Biochemist: The target is a regulatory domain protein with this sequence: MPVVAEVKGNVDRAARKVFDRAIDVAGGLRKLVEHRNLTWLPSLAEAAYVVVMKEVGGMTAKAIAAELGITEATVRNITSSDPEEVRRYLSGELPDLSEHVAGGLAKLAFGQLREEGKI

The starting binder is a nanobody: QLQLVESGGGLVQAGGSLRLSCTASGSYIAMGWFRQGPGKEREFVAYIFVNARRTYYADSVKGRFTISRDNAKNTLYLQMNSLKSEDTAVYYCAAADSIFSQDGVWGKGTRVTVSS

Computed backbone of the complex, before any changes:
Amino acid sequence: MPVVAEVKGNVDRAARKVFDRAIDVAGGLRKLVEHRNLTWLPSLAEAAYVVVMKEVGGMTAKAIAAELGITEATVRNITSSDPEEVRRYLSGELPDLSEHVAGGLAKLAFGQLREEGKI
Amino acid sequence: QLQLVESGGGLVQAGGSLRLSCTASGSYIAMGWFRQGPGKEREFVAYIFVNARRTYYADSVKGRFTISRDNAKNTLYLQMNSLKSEDTAVYYCAAADSIFSQDGVWGKGTRVTVSS
Repeated sequence: MPVVAEVKGNVDRAARKVFDRAIDVAGGLRKLVEHRNLTWLPSLAEAAYVVVMKEVGGMTAKAIAAELGITEATVRNITSSDPEEVRRYLSGELPDLSEHVAGGLAKLAFGQLREEGKI
Repeated sequence: QLQLVESGGGLVQAGGSLRLSCTASGSYIAMGWFRQGPGKEREFVAYIFVNARRTYYADSVKGRFTISRDNAKNTLYLQMNSLKSEDTAVYYCAAADSIFSQDGVWGKGTRVTVSS
């Protein structure tokens, strides 16, 4: 099979790992059901791909935007998100969190997977 | 629109080494090697994300083959050590400039024969 199939498979698997880990970091599947707002879940999927394409694929914001059919501004918002802000919120060090949960959560999840040797 | 040219194939004794080269005329997200042995389907060998330099190998070649890239020459390499008769194949260079939307580009192949 062509090299595109192998590359796509690895990117899809890595993004899935980031997405699944981010859900666990946010409190698991049950907590998603308990929260009143599930609209950020598609944003998390988007953020998982952006983070993986940047960190695993070494892609530019322009290339990532073209591949996903989103704007460069959206890519930059995700990649500039602060995973430490999300960590502090989850640990109780911050009382509130910004609207950029998906980007920061995806970056936090990716970082954990990398430290564990799982990505 | 793209051209990949492989070289370095030949006849080598089992246990020997060989280095394949693939020179590209364009830029790509990923480049890799595939091979087709006699009477077999084409199978994945190794690939590299060009910019991140992350590498991936088929289980059958891990520890024996090393993929690398020379940025200055726009050239992909496959160092093949501890060659076995089952490594006998035509080796193809392949490249992708997109993850989701296009088929990759293939070279014409270079033949490697490992004598036992």

Where do they meet?

Structural biologist: Every structure and outcome here is computed, not measured. The nanobody covers the target's N-terminus and first helix, from M1 to V11, the helical residues Y49, M53, V56, G57 and E67, and the loop residues G58 and M59. Much of that surface is hydrophobic, with polar groups at E6, K8, N10 and E67. Numbering runs sequentially along each chain, without an antibody scheme. Each variant is built from the best design so far, the reference, and compared with it.

Biochemist: What does the substitution N51R do in the binder?

Structural biologist: N51 rests against target G58 and hydrogen-bonds to its backbone. The substitution is predicted to be neutral. The pose shifts, but arginine makes the same contacts, so its length and charge seem to add nothing. The starting design remains the reference.

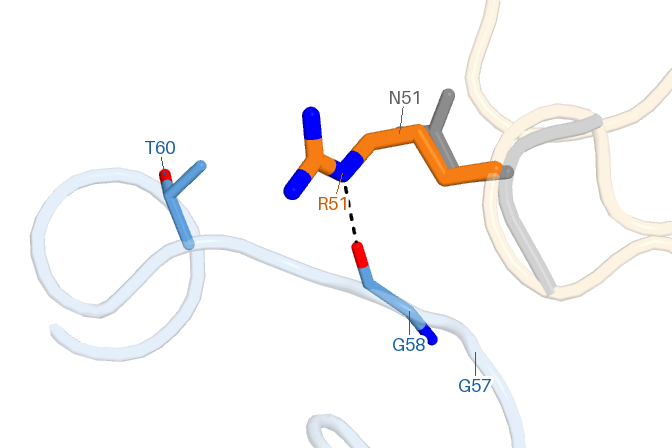
N51R beside target G57, G58 and T60, with the old side chain gray, the new one orange and target residues blue. Throughout, dashed lines are the polar contacts of just the one model drawn; only those that persist from model to model count as bonds in the text.

Biochemist: What about D97T?

Structural biologist: D97 only grazes target E67. This variant ranks higher and becomes the reference. Threonine makes just as little contact, though the pose shifts. Removing a negative charge near a glutamate may help, but the contacts alone don't explain the gain.

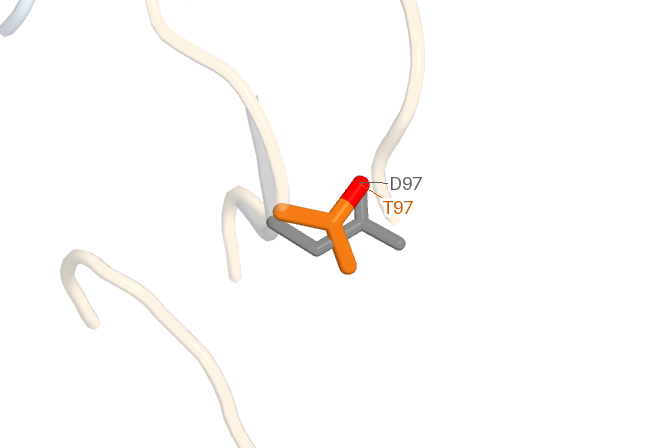
D97T, with no target residue close enough to be drawn.

Biochemist: With T97 in place, how does F49H fare?

Structural biologist: Binder F49 lies against target V7, V56 and G57. With histidine, the design is far less likely to bind, by the model, and has no reliable pose. A smaller, more polar ring probably covers this hydrophobic patch poorly. F49 stays.

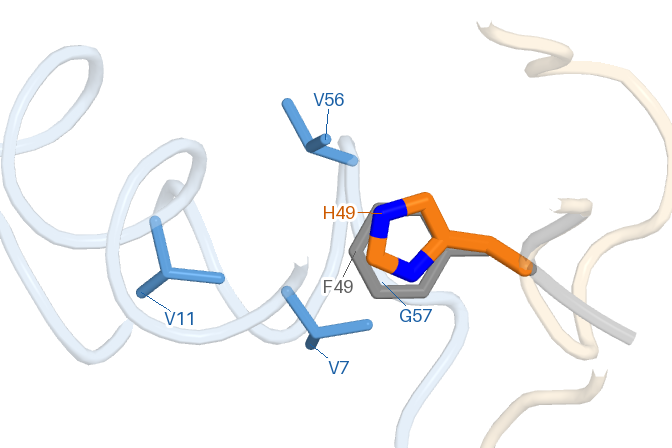
F49H laid onto the earlier design's pose, with target V7, V11, V56 and G57.

Biochemist: And Y56F?

Structural biologist: Binder Y56 leans on target N10. The variant ranks about level with the reference and isn't carried forward. Phenylalanine keeps the N10 contact, which suggests that the ring supplies it and the hydroxyl matters little.

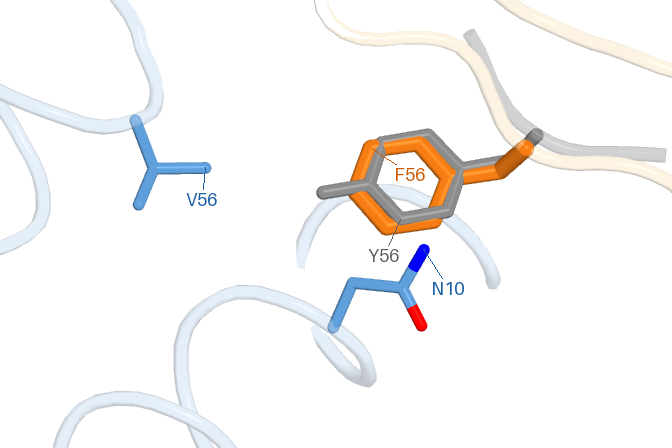
Y56F with target N10 and V56.

Biochemist: What happens with S98R?

Structural biologist: S98 hydrogen-bonds to target E67. Predicted binding is about unchanged, so serine stays. Arginine lies along E67, forms a salt bridge with it and hydrogen-bonds to the backbone of target A66. The cost of ordering and desolvating a long, charged side chain may cancel what those contacts offer.

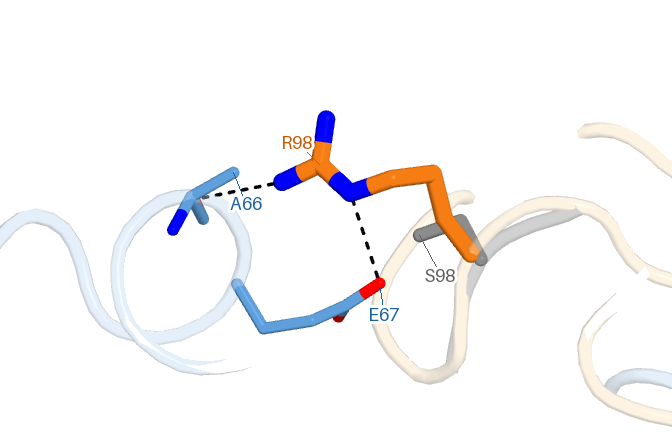
S98R with target A66 and E67.

Biochemist: How about R54P?

Structural biologist: R54 sits against target V56. Proline is predicted to be strongly deleterious, and R54 is retained. No dependable pose emerges, so the cause is uncertain. This reference may rely on arginine's long aliphatic stem against the valine, and proline may also strain the binder's loop.

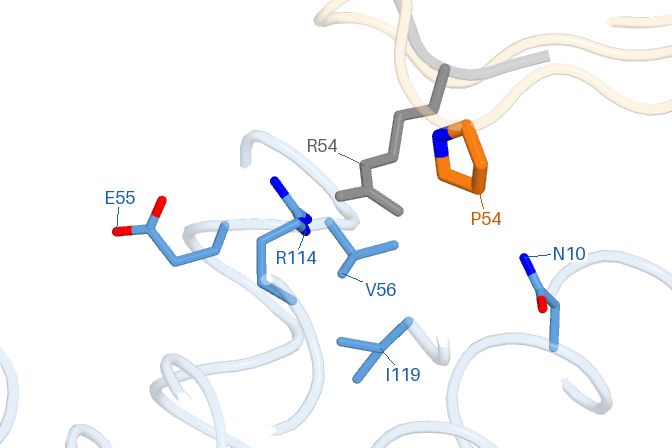
R54P with target N10, E55, V56, R114 and I119.

Biochemist: Back at binder position 49, what does F49I do?

Structural biologist: It replaces the ring covering target V7, V56 and G57. The variant ranks far lower and can't be placed with confidence, so the reference stands. Hydrophobicity alone seems insufficient here, since a short, branched side chain lacks the reach and flat face of phenylalanine.

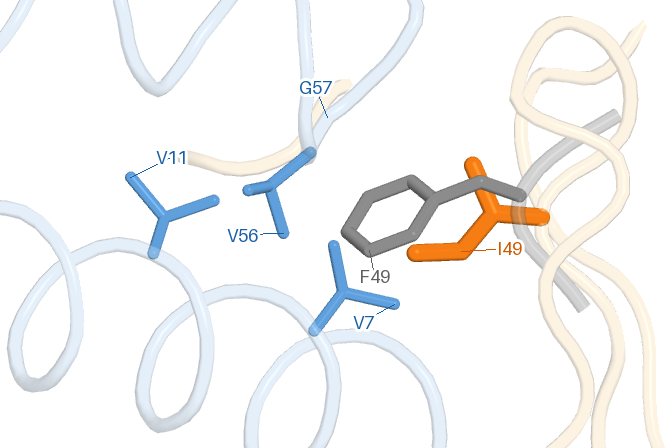
F49I with target V7, V11, V56 and G57.

Biochemist: And adding a methyl group with G32A?

Structural biologist: G32 just brushes target V3. The variant is predicted to bind more weakly, and glycine stays. Alanine finds no consistent target contact, although binder W106 gains one with V3. The contacts don't account for the loss; perhaps the methyl disturbs packing within the nanobody.

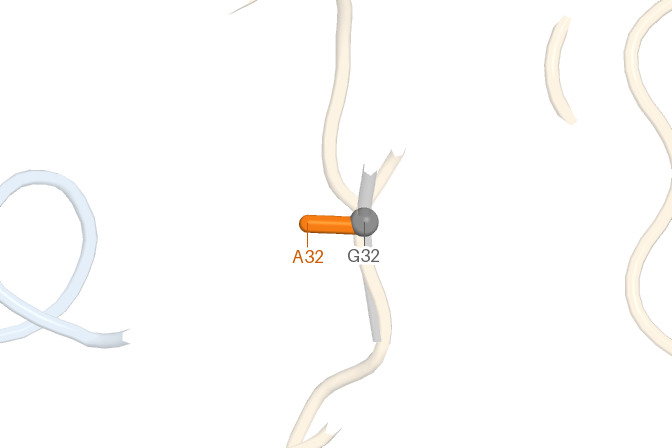
G32A, with no target residue near enough to appear.

Biochemist: What comes of G104Q?

Structural biologist: G104 has only a glancing contact with target M1. The variant ranks lower and is set aside. It adopts a different pose, with glutamine against target L90, outside the original site. Glycine's small size or backbone freedom may favor the original arrangement.

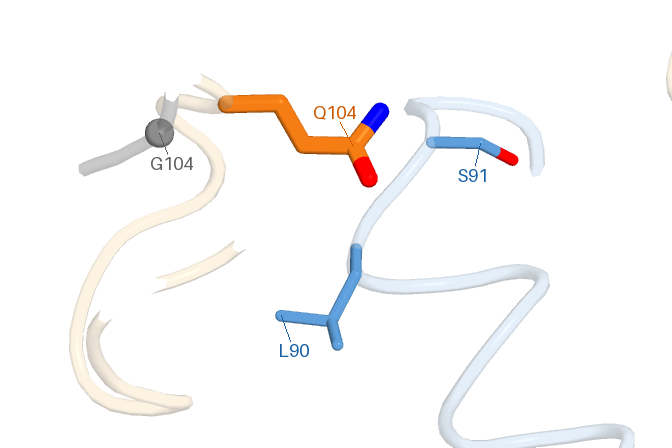
G104Q with target L90 and S91, the old binder laid onto the new pose.

Biochemist: What about R54S?

Structural biologist: That shortens the side chain lying on target V56. By the model, this variant is far less likely to bind, so R54 remains. Again there is no trustworthy pose. Serine lacks proline's backbone restrictions, so losing arginine itself looks costly in this reference.

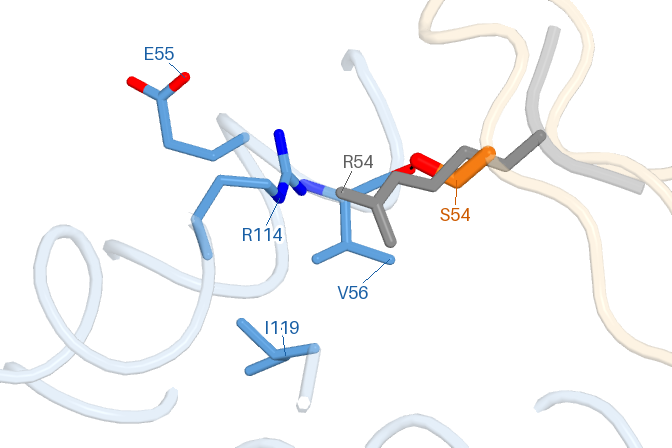
R54S with target E55, V56, R114 and I119.

Biochemist: How does F49W compare?

Structural biologist: The phenylalanine contacts target V7, V56 and G57. With tryptophan, the design is predicted to bind more tightly and becomes the reference. W49 keeps those contacts and extends to target V11 and M59, while binder I29 loses touch with M59. The broader ring probably fills more of the hydrophobic surface between the target's first helix and its loop.

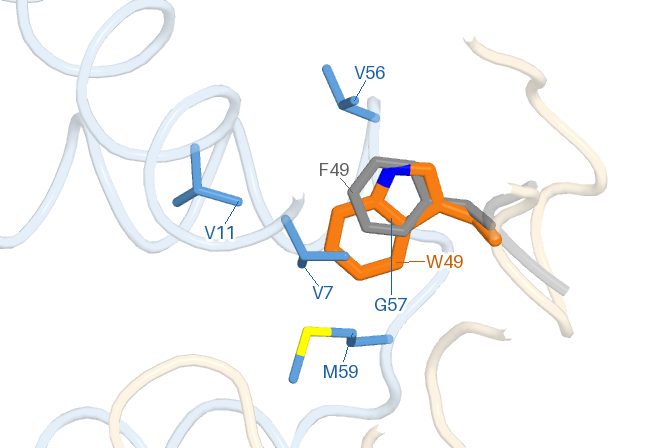
F49W with target V7, V11, V56, G57 and M59.

Biochemist: On that background, what does G104E do?

Structural biologist: G104 now lightly touches target V4. Glutamate is predicted to be deleterious and isn't kept. It lies against target P2, V3 and V4 and hydrogen-bonds to the backbone of both valines, while binder Y47 loses V3. Partly burying a charge may outweigh the added contacts, or, as with glutamine, the loop may miss glycine's flexibility.

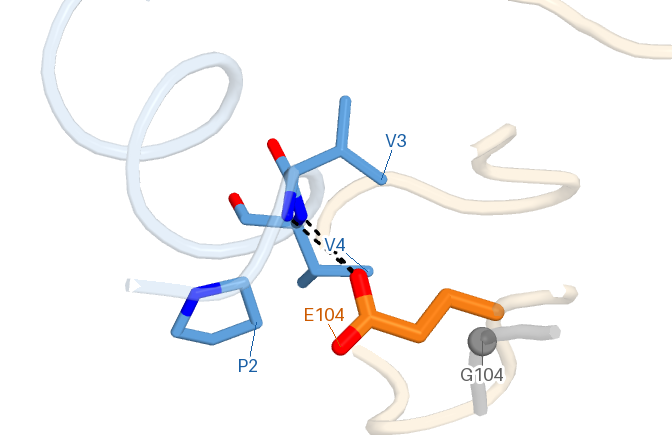
G104E with target P2, V3 and V4.

Biochemist: And I99Y?

Structural biologist: I99 nestles among target K8, M53, M59 and E67, and its backbone hydrogen-bonds to E67. The variant ranks far lower, leaving the reference unchanged. There is no reliable pose to inspect, but tyrosine is plausibly too long and rigid for the space that isoleucine fills.

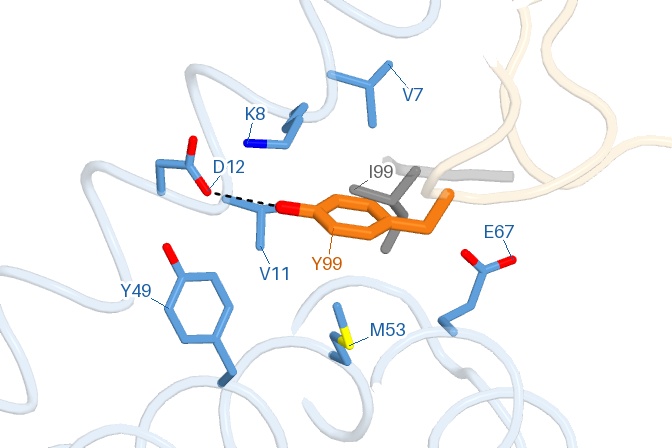
I99Y with target V7, K8, V11, D12, Y49, M53 and E67.

Biochemist: What does R54S do in the present reference?

Structural biologist: R54 still rests on target V56, and it sits near the like charge of target R114. This time the substitution is predicted to be neutral, and R54 stays. Serine hardly reaches V56. The two R54S variants differ only by F49W, so tryptophan's wider packing may make arginine's contribution dispensable. Relief of repulsion from R114 could also offset the lost contact.

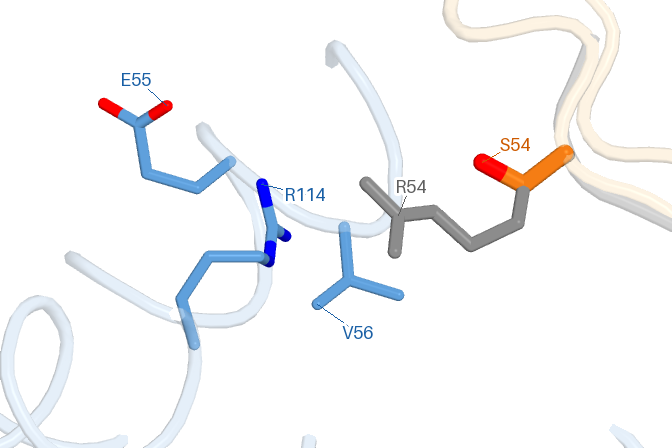
R54S with target E55, V56 and R114.

Biochemist: What about I99R?

Structural biologist: It replaces the isoleucine seated against target K8, M53, M59 and E67. The variant is predicted to bind far more weakly and is dropped. Arginine merely skims E67. Binder S98 loses its hydrogen bond to E67, binder Y47 loses target V3, and binder F100 trades target Y49 for V7. A positive charge probably sits badly among methionines and beside a lysine. Together with tyrosine, this points to a need for a compact, nonpolar side chain.

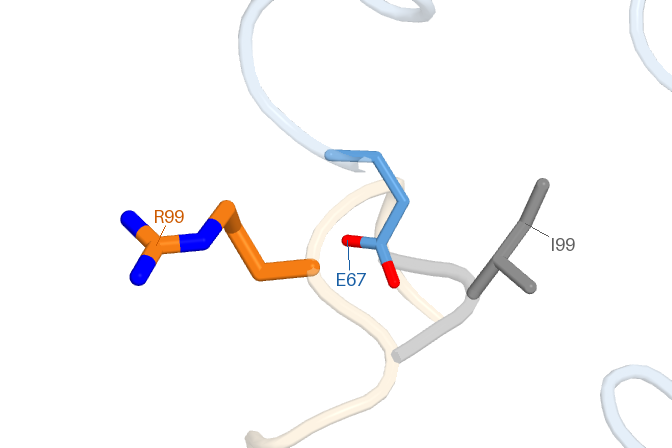
I99R with target E67, the old binder laid onto the new pose.

Biochemist: How does Y47S fare?

Structural biologist: Y47 spans target V3, E6, V7 and N10 along the first helix. Serine is predicted to be strongly deleterious, and no convincing pose is found. It offers a hydroxyl but presumably can't replace the ring's coverage of the helix. Y47 stays.

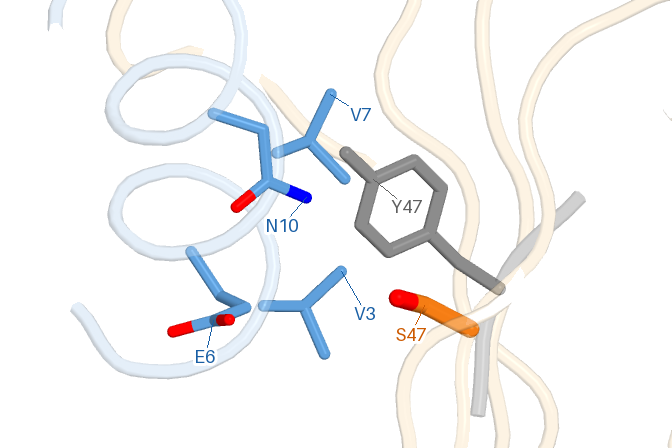
Y47S with target V3, E6, V7 and N10.

Biochemist: And W49M?

Structural biologist: Binder W49 covers target V7, V11, V56, G57 and M59. Methionine makes binding far less likely, by the model, and leaves the pose unresolved, so tryptophan is kept. A thin, flexible chain seems no better a replacement than isoleucine or histidine. All these results fit a preference for a large, hydrophobic aromatic ring.

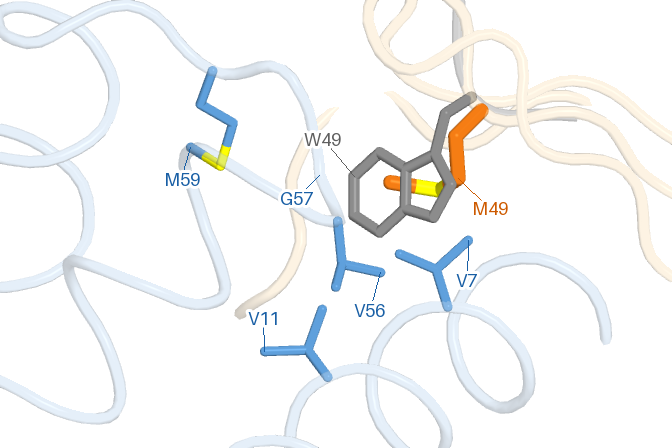
W49M with target V7, V11, V56, G57 and M59.

Biochemist: What happens with A96V?

Structural biologist: A96 touches target V4. The substitution is predicted to be beneficial, and this variant becomes the reference. Valine still contacts V4, while its surroundings adjust. Binder I29 regains target M59, binder Q102 meets target K8, and binder I99 exchanges target M53 for V7. Binder Y47 and W106 lose target V3 and P2, respectively. The added bulk may fit more snugly against V4, though the benefit could also come from that wider resettling.

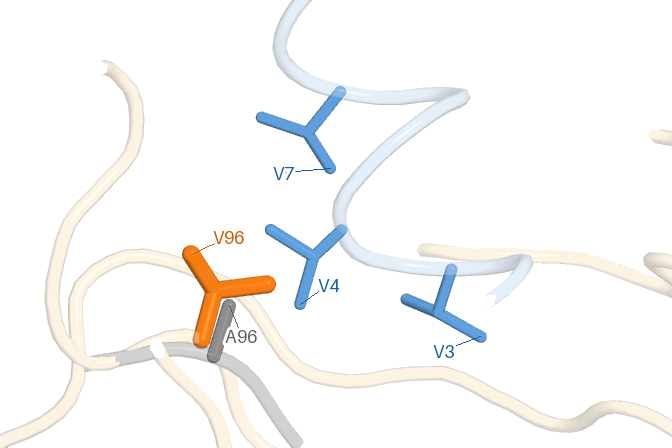
A96V with target V3, V4 and V7.

Biochemist: What does Y47L do?

Structural biologist: Y47 now lies on target E6 and V7 and hydrogen-bonds to N10. The variant ranks lower, so tyrosine stays. Leucine touches V7 and N10, without the E6 contact or the hydrogen bond. Binder W49 picks up a hydrogen bond to N10, and binder V96 gains target V3 and V7. However, binder I29 and W49 both lose target M59, and binder F34 loses target M1. Leucine apparently replaces only part of what tyrosine provides.

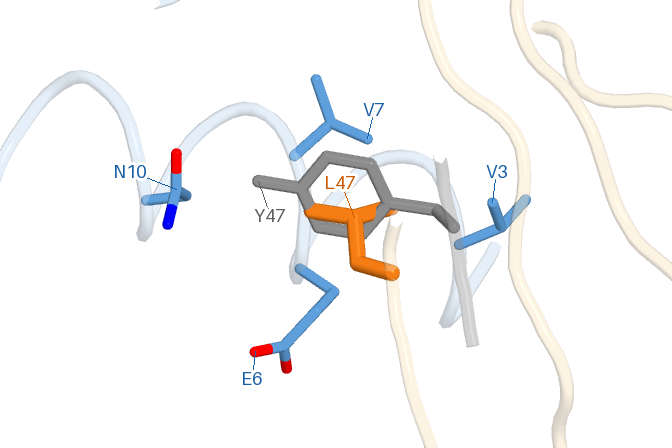
Y47L with target V3, E6, V7 and N10.

Biochemist: Which design comes out best overall?

Structural biologist: The one carrying D97T, F49W and A96V. It ranks far higher than the start, and its interface is predicted with confidence. Its sequence is: QLQLVESGGGLVQAGGSLRLSCTASGSYIAMGWFRQGPGKEREFVAYIWVNARRTYYADSVKGRFTISRDNAKNTLYLQMNSLKSEDTAVYYCAAVTSIFSQDGVWGKGTRVTVSS

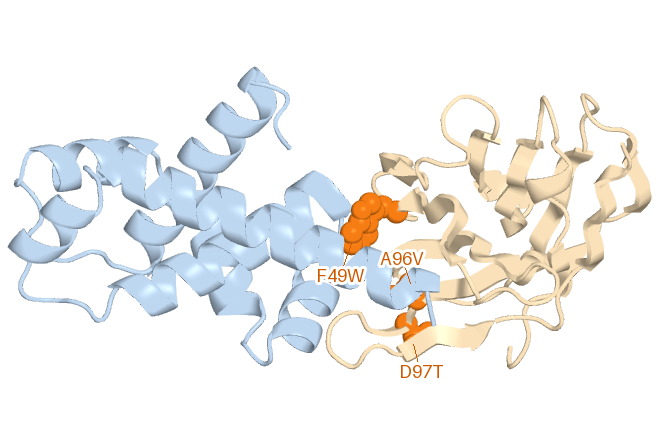
The whole final complex, with the target pale blue, the binder pale orange and the side chains from D97T, F49W and A96V as orange spheres.

Biochemist: So what does this target want from a binder?

Structural biologist: The predictions favor closely fitted hydrophobic coverage of its first helix and the neighboring patch from V56 to M59. Binder position 49 wants a large aromatic ring, with tryptophan ahead of phenylalanine. Position 47 favors tyrosine, which can both cover the helix and hydrogen-bond to target N10. Compact aliphatic side chains suit 96 and 99, valine and isoleucine respectively, and threonine is preferred to aspartate at 97, near target E67. Binder F34, F44 and F100 also line the modelled interface, though no variant tests them.

The predictions argue against shrinking binder residues 47 or 49, putting tyrosine or arginine at 99, or replacing the glycines at 32 and 104. Positions 51, 56 and 98 tolerate the substitutions tried, while R54 can give way to serine only with W49 present. Extra polar contacts aren't enough by themselves: a salt bridge from 98 brings no predicted gain, and new hydrogen bonds from 104 accompany a predicted loss.